# Design review: a minibinder for a putative DNA polymerase beta subunit

The target was a putative DNA polymerase beta subunit from Planctomycetota, possibly a single domain of it, with the sequence: MTRKERFYTVIESNKEYLRELGVISIGIFGSVVRGEDSEHSDYDILVELKKEEKTFRAFTSLCDFLEKNLGNNYELITKESLSPHIGPHRLEEIENVKITS

The starting design was a helical minibinder of 66 residues: SEAEKLEREAEALIRENPEIYLKEVRAYVAQLEGLLEEAKKMGDEEKIRAYREMIEALRRMIEKYQ

A model of the two together, with the target as the first chain:
């Protein structure tokens, strides 16, 4: 199972929980999305949270979920933390999963 | 205050597992910095003040435990 396949399996199996956390969408980019990853590659993860769920508790709960299911080798980036000069570049390759309509 | 409550919550987690929670707190500061920039664009002075206080509180925690 590739890291990309593992990511999708974890997300698709836990959509209800992610919805309860207030996740609108969650996706991957970087080496994992390109299939250029190794066993030690980080997951580069972009998340969008509902306005009312941009709290410390929601954020740490999501991080704990990711660590439990994907391990410690990930970077979690929120839509708000992307810079204008870097954000469009990282978004070119993102494979997003919609959680909440 | 929200900043004081956040500082206490962050410190409790960092003390439990600094290797994990310092990483998470740093990432949350990045989210708050993004929210601060959005509040500045909207001219929302109440949110600007609140986000600045929260960022300052968390940066103190990071400096204390790093």
């Amino acid at each position: 199972m590739t890291r990309k396949e593992r990511f999708y399996t974890v997300i698709e199996s836990n959509k209800e929980y992610l919805r309860e956390l207030g996740v609108i969408s969650i996706g991957i980019f970087g080496s994992v999305v390109r299939g250029e990853d190794s066993e030690h590659s980080d997951y580069d993860i972009l998340v969008e949270l509902k306005k009312e769920e941009k709290t410390f508790r929601a954020f740490t709960s999501l991080c704990d979920f990711l660590e439990k299911n994907l391990g410690n080798n990930y970077e979690l980036i929120t839509k708000e933390s992307l810079s204008p000069h870097i954000g469009p570049h990282r978004l070119e390759e993102i494979e997003n999963v919609k959680i909440t309509s | 205050s929200e900043a004081e409550k956040l500082e206490r919550e962050a410190e409790a987690l960092i003390r439990e597992n600094p290797e994990i929670y310092l990483k998470e707190v740093r990432a949350y500061v990045a989210q708050l910095e993004g929210l601060l920039e959005e509040a500045k664009k909207m001219g929302d002075e109440e949110k600007i003040r609140a986000y600045r206080e929260m960022i300052e509180a968390l940066r103190r925690m990071i400096e204390k435990y790093q």

The site centered on a helical stretch of the target carrying F56, F59, T60, C63, D64 and E67. Around it lay loop residues K54, T55, N72 and T78, strand residues Y74 and L76, and E80 and S81 on another helix. The binder met target F56 with its first helix and ran its second helix across the site.

All structures and binding outcomes here were computed, and none was measured. Each candidate was made from the best design so far, called the working design, and compared with it.

## 1. E24Y + I48V

With E24Y + I48V, the binder was predicted to bind better. Binder E24, on the second helix, had rested on target C63, uncomfortably near the like charges of D64 and E67. Tyrosine removed that charge, packed against target T60, C63 and D64, and hydrogen-bonded to D64 and the C63 backbone. Position 48, on the third helix, had no stable contact before or after. Relief of repulsion is a plausible cause, though neither mutation was tested alone. Both were carried forward.

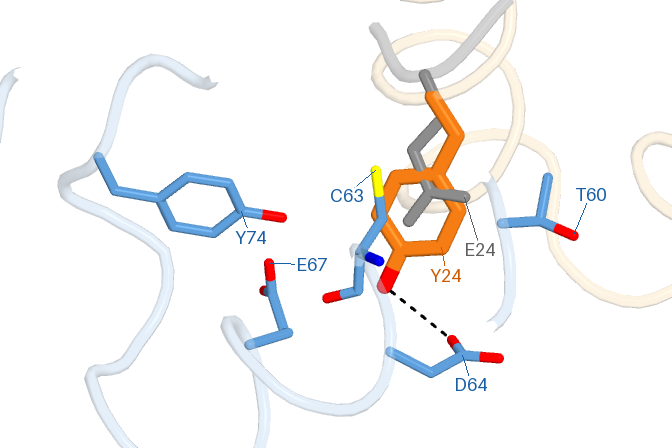
E24Y is shown with the old side chain in gray, the new one in orange, and target T60, C63, D64, E67 and Y74 in blue. Only one of the repeated predictions is pictured each time, with dashes for its possible hydrogen bonds; the text counts only contacts that most of the models share.

## 2. K41W

K41W was a non-event for predicted binding. Neither lysine nor tryptophan held a contact with the target from this point on the second helix, so the added aromatic surface apparently had nothing to bury against. It was not kept.

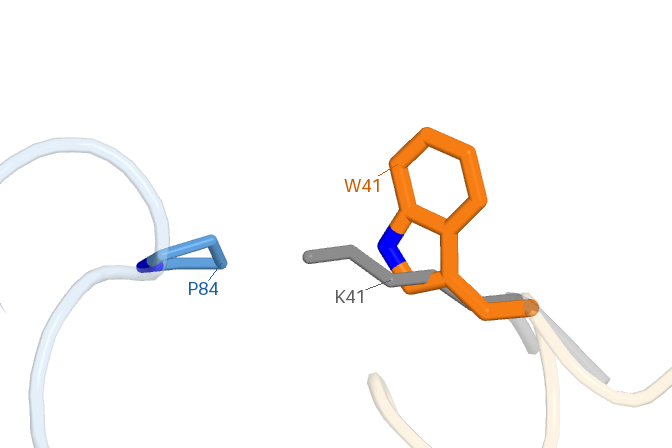
K41W is shown with target P84.

## 3. Q31V

Judged against the working design, Q31V conferred no real change in computed binding. Binder Q31, on the second helix, had touched target T78, and valine touched F59 as well. The backbone of binder A30 gained a hydrogen bond to target S81, while binder L35 left target E80. These shifts may have offset each other, and Q31 stayed.

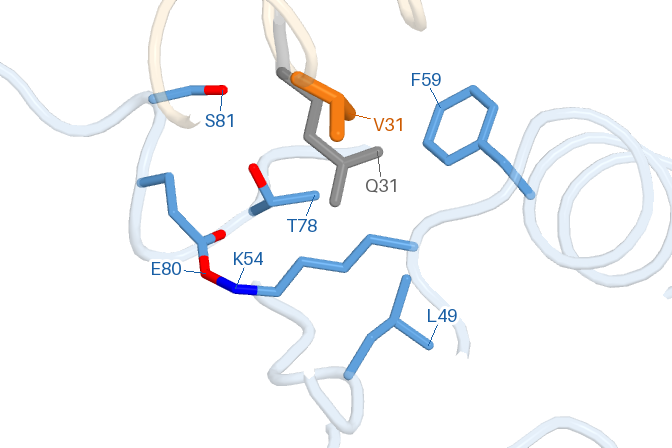
Q31V is shown with target L49, K54, F59, T78, E80 and S81.

## 4. Y28M

Y28M appeared highly unfavorable to modelled binding. Binder Y28, midway along the second helix, had packed against target T55, F56 and F59 and hydrogen-bonded to the backbone of K54 and F56. With methionine, the binder could not be placed reliably. A flexible chain probably could not replace the broad ring and its hydroxyl, and the mutation was dropped.

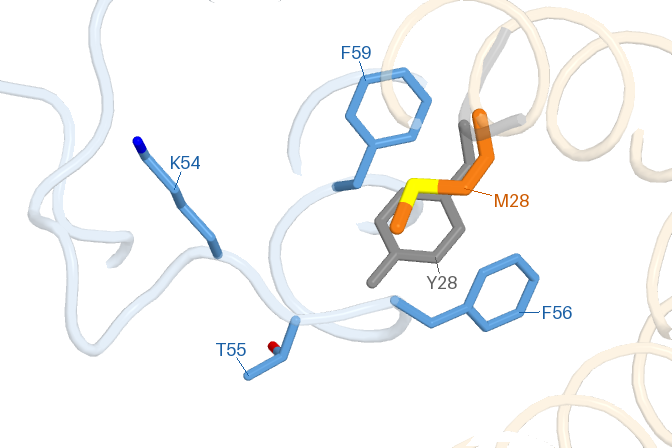
Y28M is shown with target K54, T55, F56 and F59.

## 5. Y24L + L35R

The Y24L + L35R mutant was expected to bind less tightly than the working design. Leucine at 24 reached target F56 and F59, but gave up tyrosine's hydrogen bonds and its contact with D64. Farther along the helix, arginine at 35 kept leucine's packing on target K54 and bonded to its backbone, but lost E80. The missing bonds at 24, or a positive charge beside K54, could have been responsible. Neither mutation was kept.

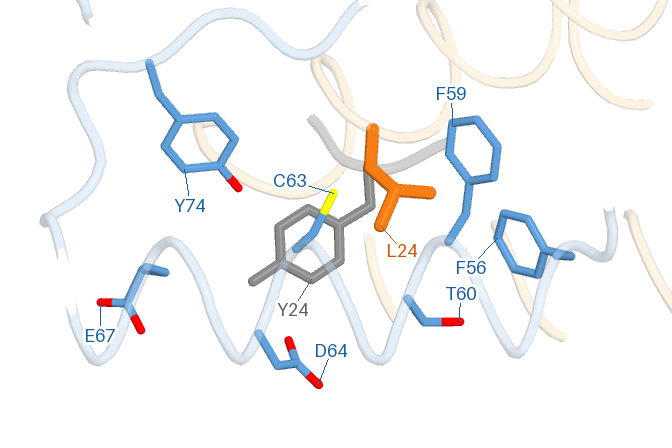
Y24L is shown with target F56, F59, T60, C63, D64, E67 and Y74.

## 6. Y24S

Y24S left the binder with better predicted binding. Serine lay against target F59, T60 and C63 without tyrosine's hydrogen bonds. Its neighbors gained contacts: binder I20 with target C63, and binder Y21 with T60 and D64. Binder Y28 lost its bonds to the target backbone, and Q31 traded target T78 for K54, F59 and E80. The small side chain seems to have let this end of the helix settle closer, outweighing the lost bonds. S24 entered the working design.

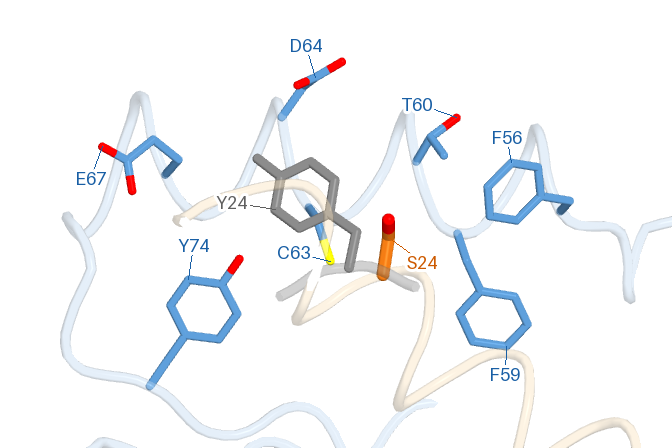
Y24S is shown with target F56, F59, T60, C63, D64, E67 and Y74.

## 7. K5E + Q31Y

K5E + Q31Y amounted to a draw in computed binding. Position 5, on the first helix, made no lasting contact with either charge. Binder Q31 had packed against target K54 and F59 and hydrogen-bonded to E80, whereas tyrosine simply packed against those residues. Ring contact may have just compensated for the lost bond. The working design was unchanged.

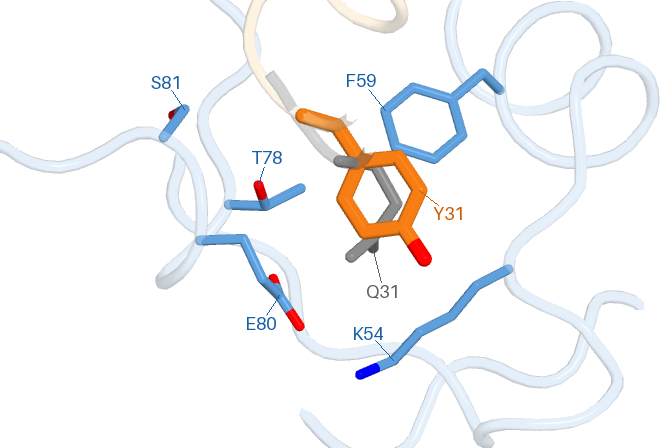
Q31Y is shown with target K54, F59, T78, E80 and S81.

## 8. A10V

Relative to the working design, A10V diminished predicted binding. Both alanine and valine touched target F56 from the first helix, so the contacts alone did not explain the loss. The branched side chain may have crowded a close fit around the ring. A10 was retained.

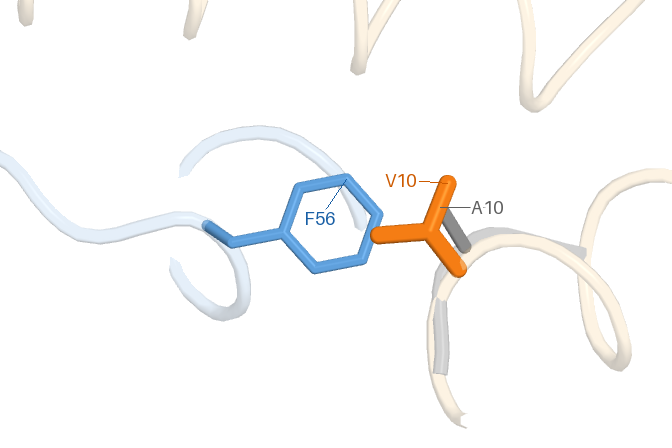
A10V is shown with target F56.

## 9. S24L

In the working design, S24L looked unfavorable to modelled binding. Leucine kept serine's partners and added target F56. However, binder L13 and Y21 came away from target T60, and binder I20 from C63. Leucine probably propped the surfaces apart, gaining contact at its neighbors' expense. Serine stayed.

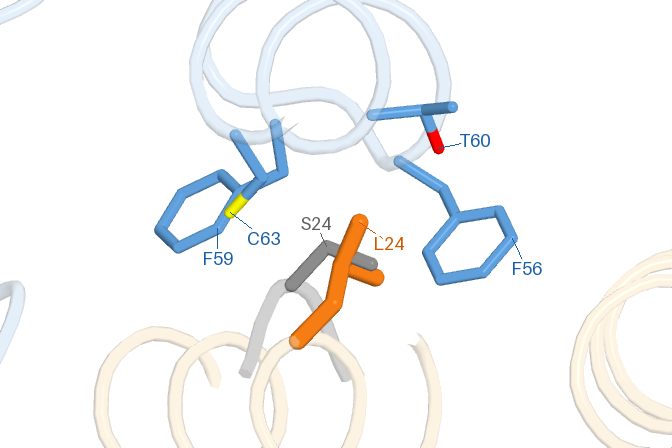
S24L is shown with target F56, F59, T60 and C63.

## 10. E9I

The E9I mutant was predicted to bind far more weakly. Binder E9, on the first helix, had only grazed target F56, yet isoleucine left no trustworthy model of the complex. So light a contact does not account for this. E9 had formed a salt bridge with target R57 in the starting design, so its charge may have mattered. The mutation was discarded.

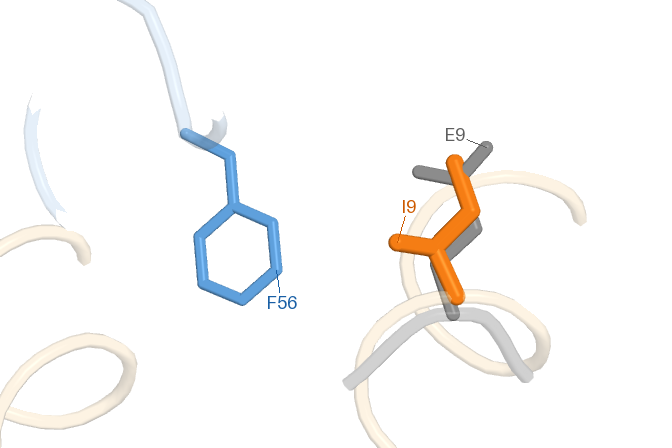
E9I is shown with target F56.

## 11. K23M

As for K23M, the binder ended up with much worse computed binding. Binder K23, on the second helix, had packed against target Y74 and hydrogen-bonded to the backbone of N72 and Y74. Methionine preserved the packing but had no amino group to offer the backbone carbonyls. Binder Y21 also lost target D64, and S24 lost F59. Lysine's polar tip appeared to be an anchor, and K23 remained.

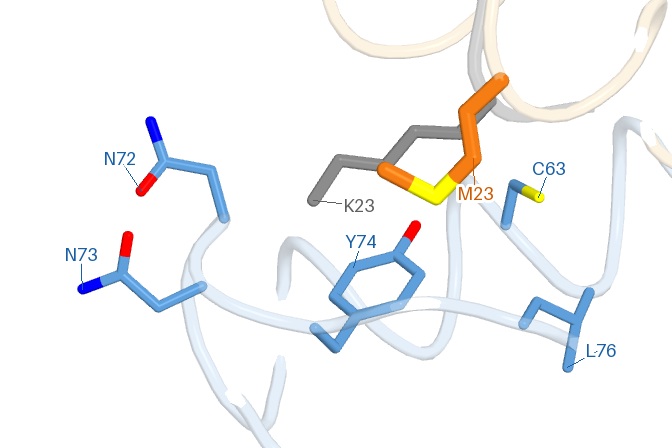
K23M is shown with target C63, N72, N73, Y74 and L76.

## 12. L13M + K23F

L13M + K23F was a large loss for predicted binding, leaving the binder's placement uncertain. Binder L13 had covered target F56 and T60 from the first helix. Phenylalanine, like methionine, could not supply K23's hydrogen bonds, which may have been enough to cause the loss. The share due to L13M was unknown, and both were dropped.

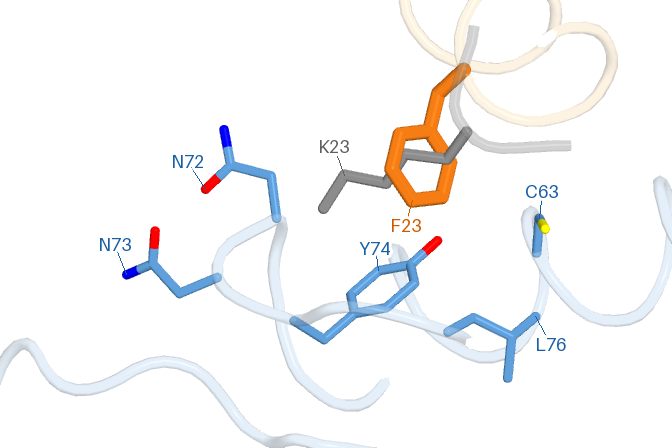
K23F is shown with target C63, N72, N73, Y74 and L76.

## 13. Q31F

Compared with the working design, Q31F improved modelled binding. Phenylalanine gave up glutamine's hydrogen bond to target E80 and packed against K54, F59 and E80. Binder Y21 lost target D64, and S24 lost F59. The ring plausibly suited F59 and the aliphatic stems of the charged residues. Tyrosine had reached the same partners without a gain, perhaps because of its hydroxyl or the accompanying K5E. F31 was carried forward.

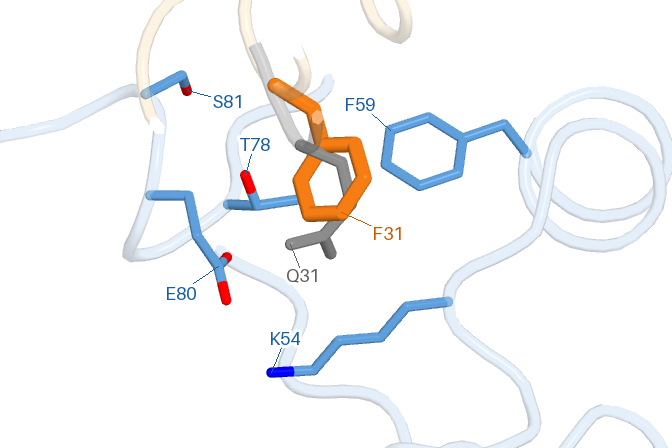
Q31F is shown with target K54, F59, T78, E80 and S81.

## 14. S24H

S24H came out as strongly unfavorable in the binding prediction. Serine had sat against target T60 and C63, while histidine shifted to C63 and D64. As with leucine, binder I20 lost target C63 and Y21 lost T60, again suggesting that bulk displaced the helix. Binder E38 also came near the like charge of target E80. S24 was retained.

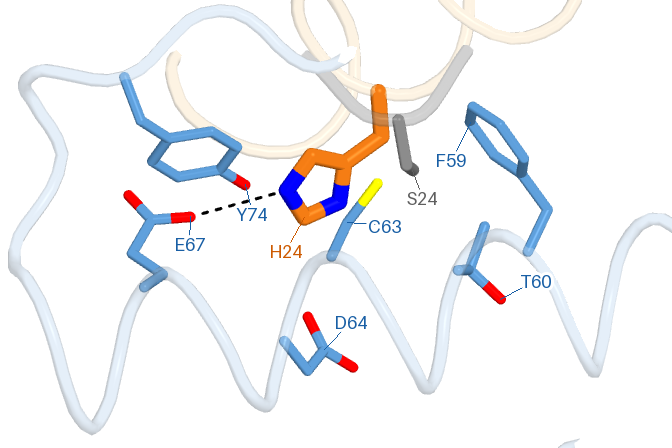
S24H is shown with target F59, T60, C63, D64, E67 and Y74.

## 15. A10V + S24H

The A10V + S24H mutant was expected to bind much less tightly. Valine still touched target F56. Histidine this time packed against F56, T60 and C63 and hydrogen-bonded to T60 and E67, and binder Y28 regained its bonds to the target backbone. Yet binder L13 left target T60, and I20 left C63. Each mutation had been a predicted loss alone, and the added bonds evidently did not rescue the pair. Neither was kept.

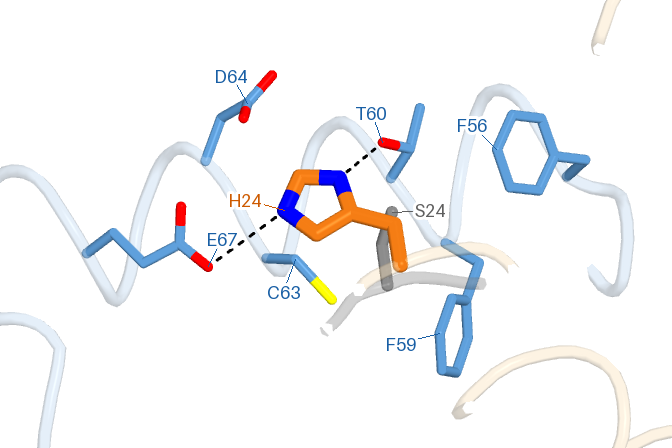
S24H is shown with target F56, F59, T60, C63, D64 and E67.

## 16. I20V

With I20V, the binder was predicted to bind about as well as before. Both side chains lay against target C63 and E67 from early in the second helix, suggesting that isoleucine's extra carbon contributed little. I20 stayed.

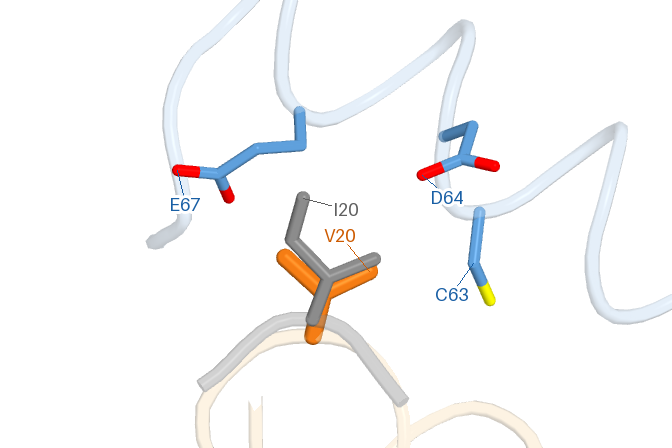
I20V is shown with target C63, D64 and E67.

## 17. F31M

F31M made no appreciable difference to computed binding. Methionine covered target K54, F59 and E80 as phenylalanine had, so an aromatic ring appeared unnecessary. Binder E9 regained its salt bridge to target R57, and Y21 its contact with D64, with no net benefit. F31 remained.

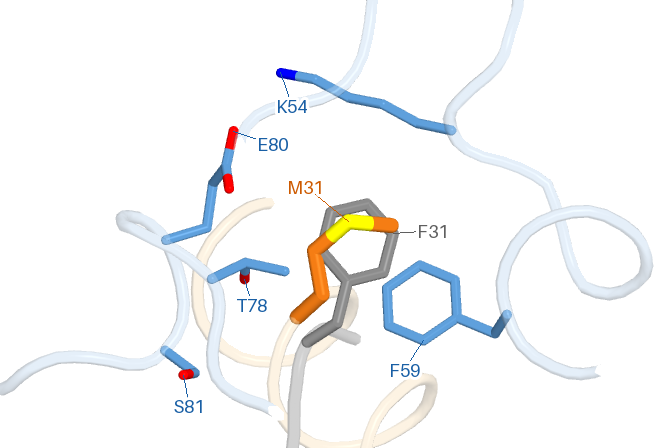
F31M is shown with target K54, F59, T78, E80 and S81.

## 18. F31L

Set against the working design, F31L reduced predicted binding. Leucine also touched target K54, F59 and E80, so the partners did not explain the difference. Its shorter, branched shape may have fitted less well than a flat ring or a flexible methionine. It was not adopted.

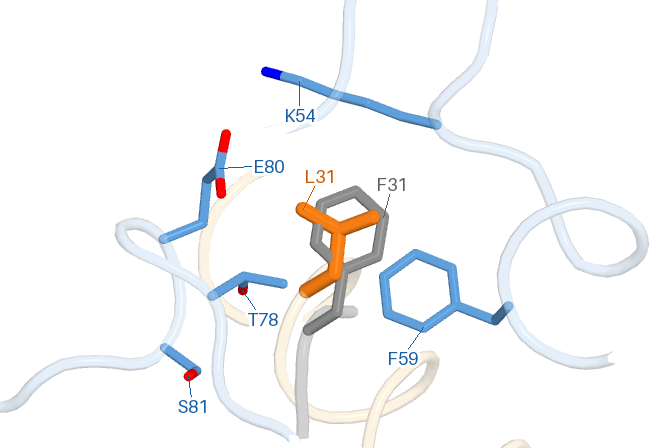
F31L is shown with target K54, F59, T78, E80 and S81.

## 19. I20Y + Y28L

I20Y + Y28L appeared severely unfavorable to modelled binding, and no dependable bound arrangement emerged. Tyrosine added bulk where binder I20 had met target C63 and E67, while leucine removed the ring that lay against T55, F56 and F59. The Y28M result makes position 28 a likely contributor, but the effects were not separated. Both were dropped.

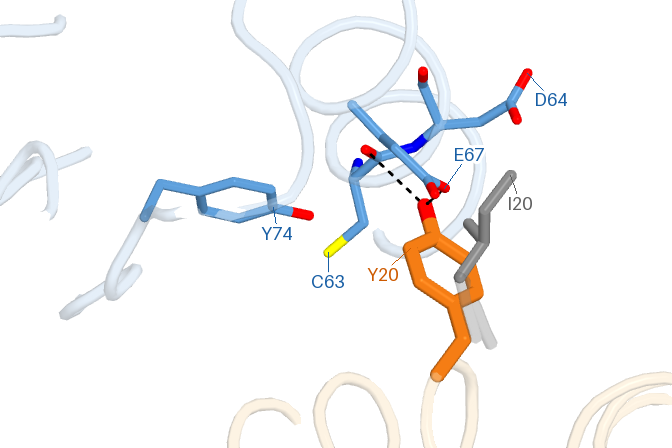
I20Y is shown with target C63, D64, E67 and Y74.

## The resulting design

The best design overall came from candidate 13 and differed from the start by E24S + Q31F + I48V. It was predicted to bind far better than the starting design, with a confidently modelled interface.

Its sequence was: SEAEKLEREAEALIRENPEIYLKSVRAYVAFLEGLLEEAKKMGDEEKVRAYREMIEALRRMIEKYQ

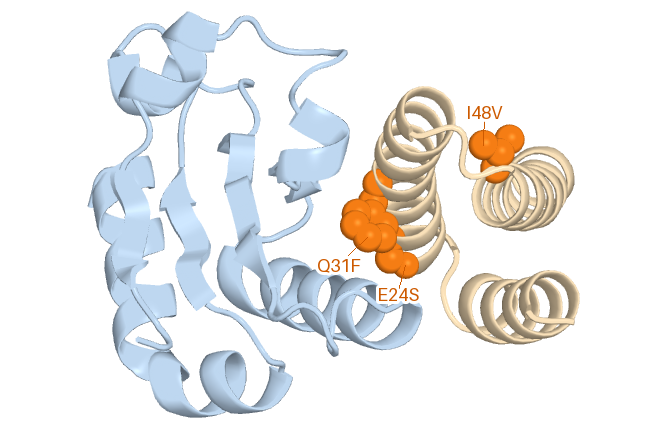
The whole final complex is shown with the target in pale blue, the binder in pale orange, and side chains that differ from the start as orange spheres.

## What the target wants from a binder

The predictions favored a close, largely nonpolar fit around target F56 and F59. Binder L6, A10, L13 and V25 surrounded F56, A27 met F59 and L76, and Y28 lay across T55, F56 and F59. Tyrosine was preferred at 28 even after its hydrogen bonds had gone. At 31, phenylalanine or methionine best suited the patch formed by target K54, F59 and E80.

Opposite target T60 and C63, the models favored a small, uncharged serine at 24, apparently because it let binder I20 and Y21 reach the surface. Valine served as well as isoleucine at 20. Position 23 called for lysine, able to hydrogen-bond to the backbone of target N72 and Y74, and glutamate was worth keeping at 9 despite its light contact.

The predictions argued against enlarging A10 or S24, replacing the Y28 ring, placing leucine at 31, or trading E9 or K23 for a nonpolar residue. An acid at 24, facing target D64 and E67, was probably also a liability. Extra contacts or hydrogen bonds at one position were a poor guide to predicted binding when its neighbors lost their packing.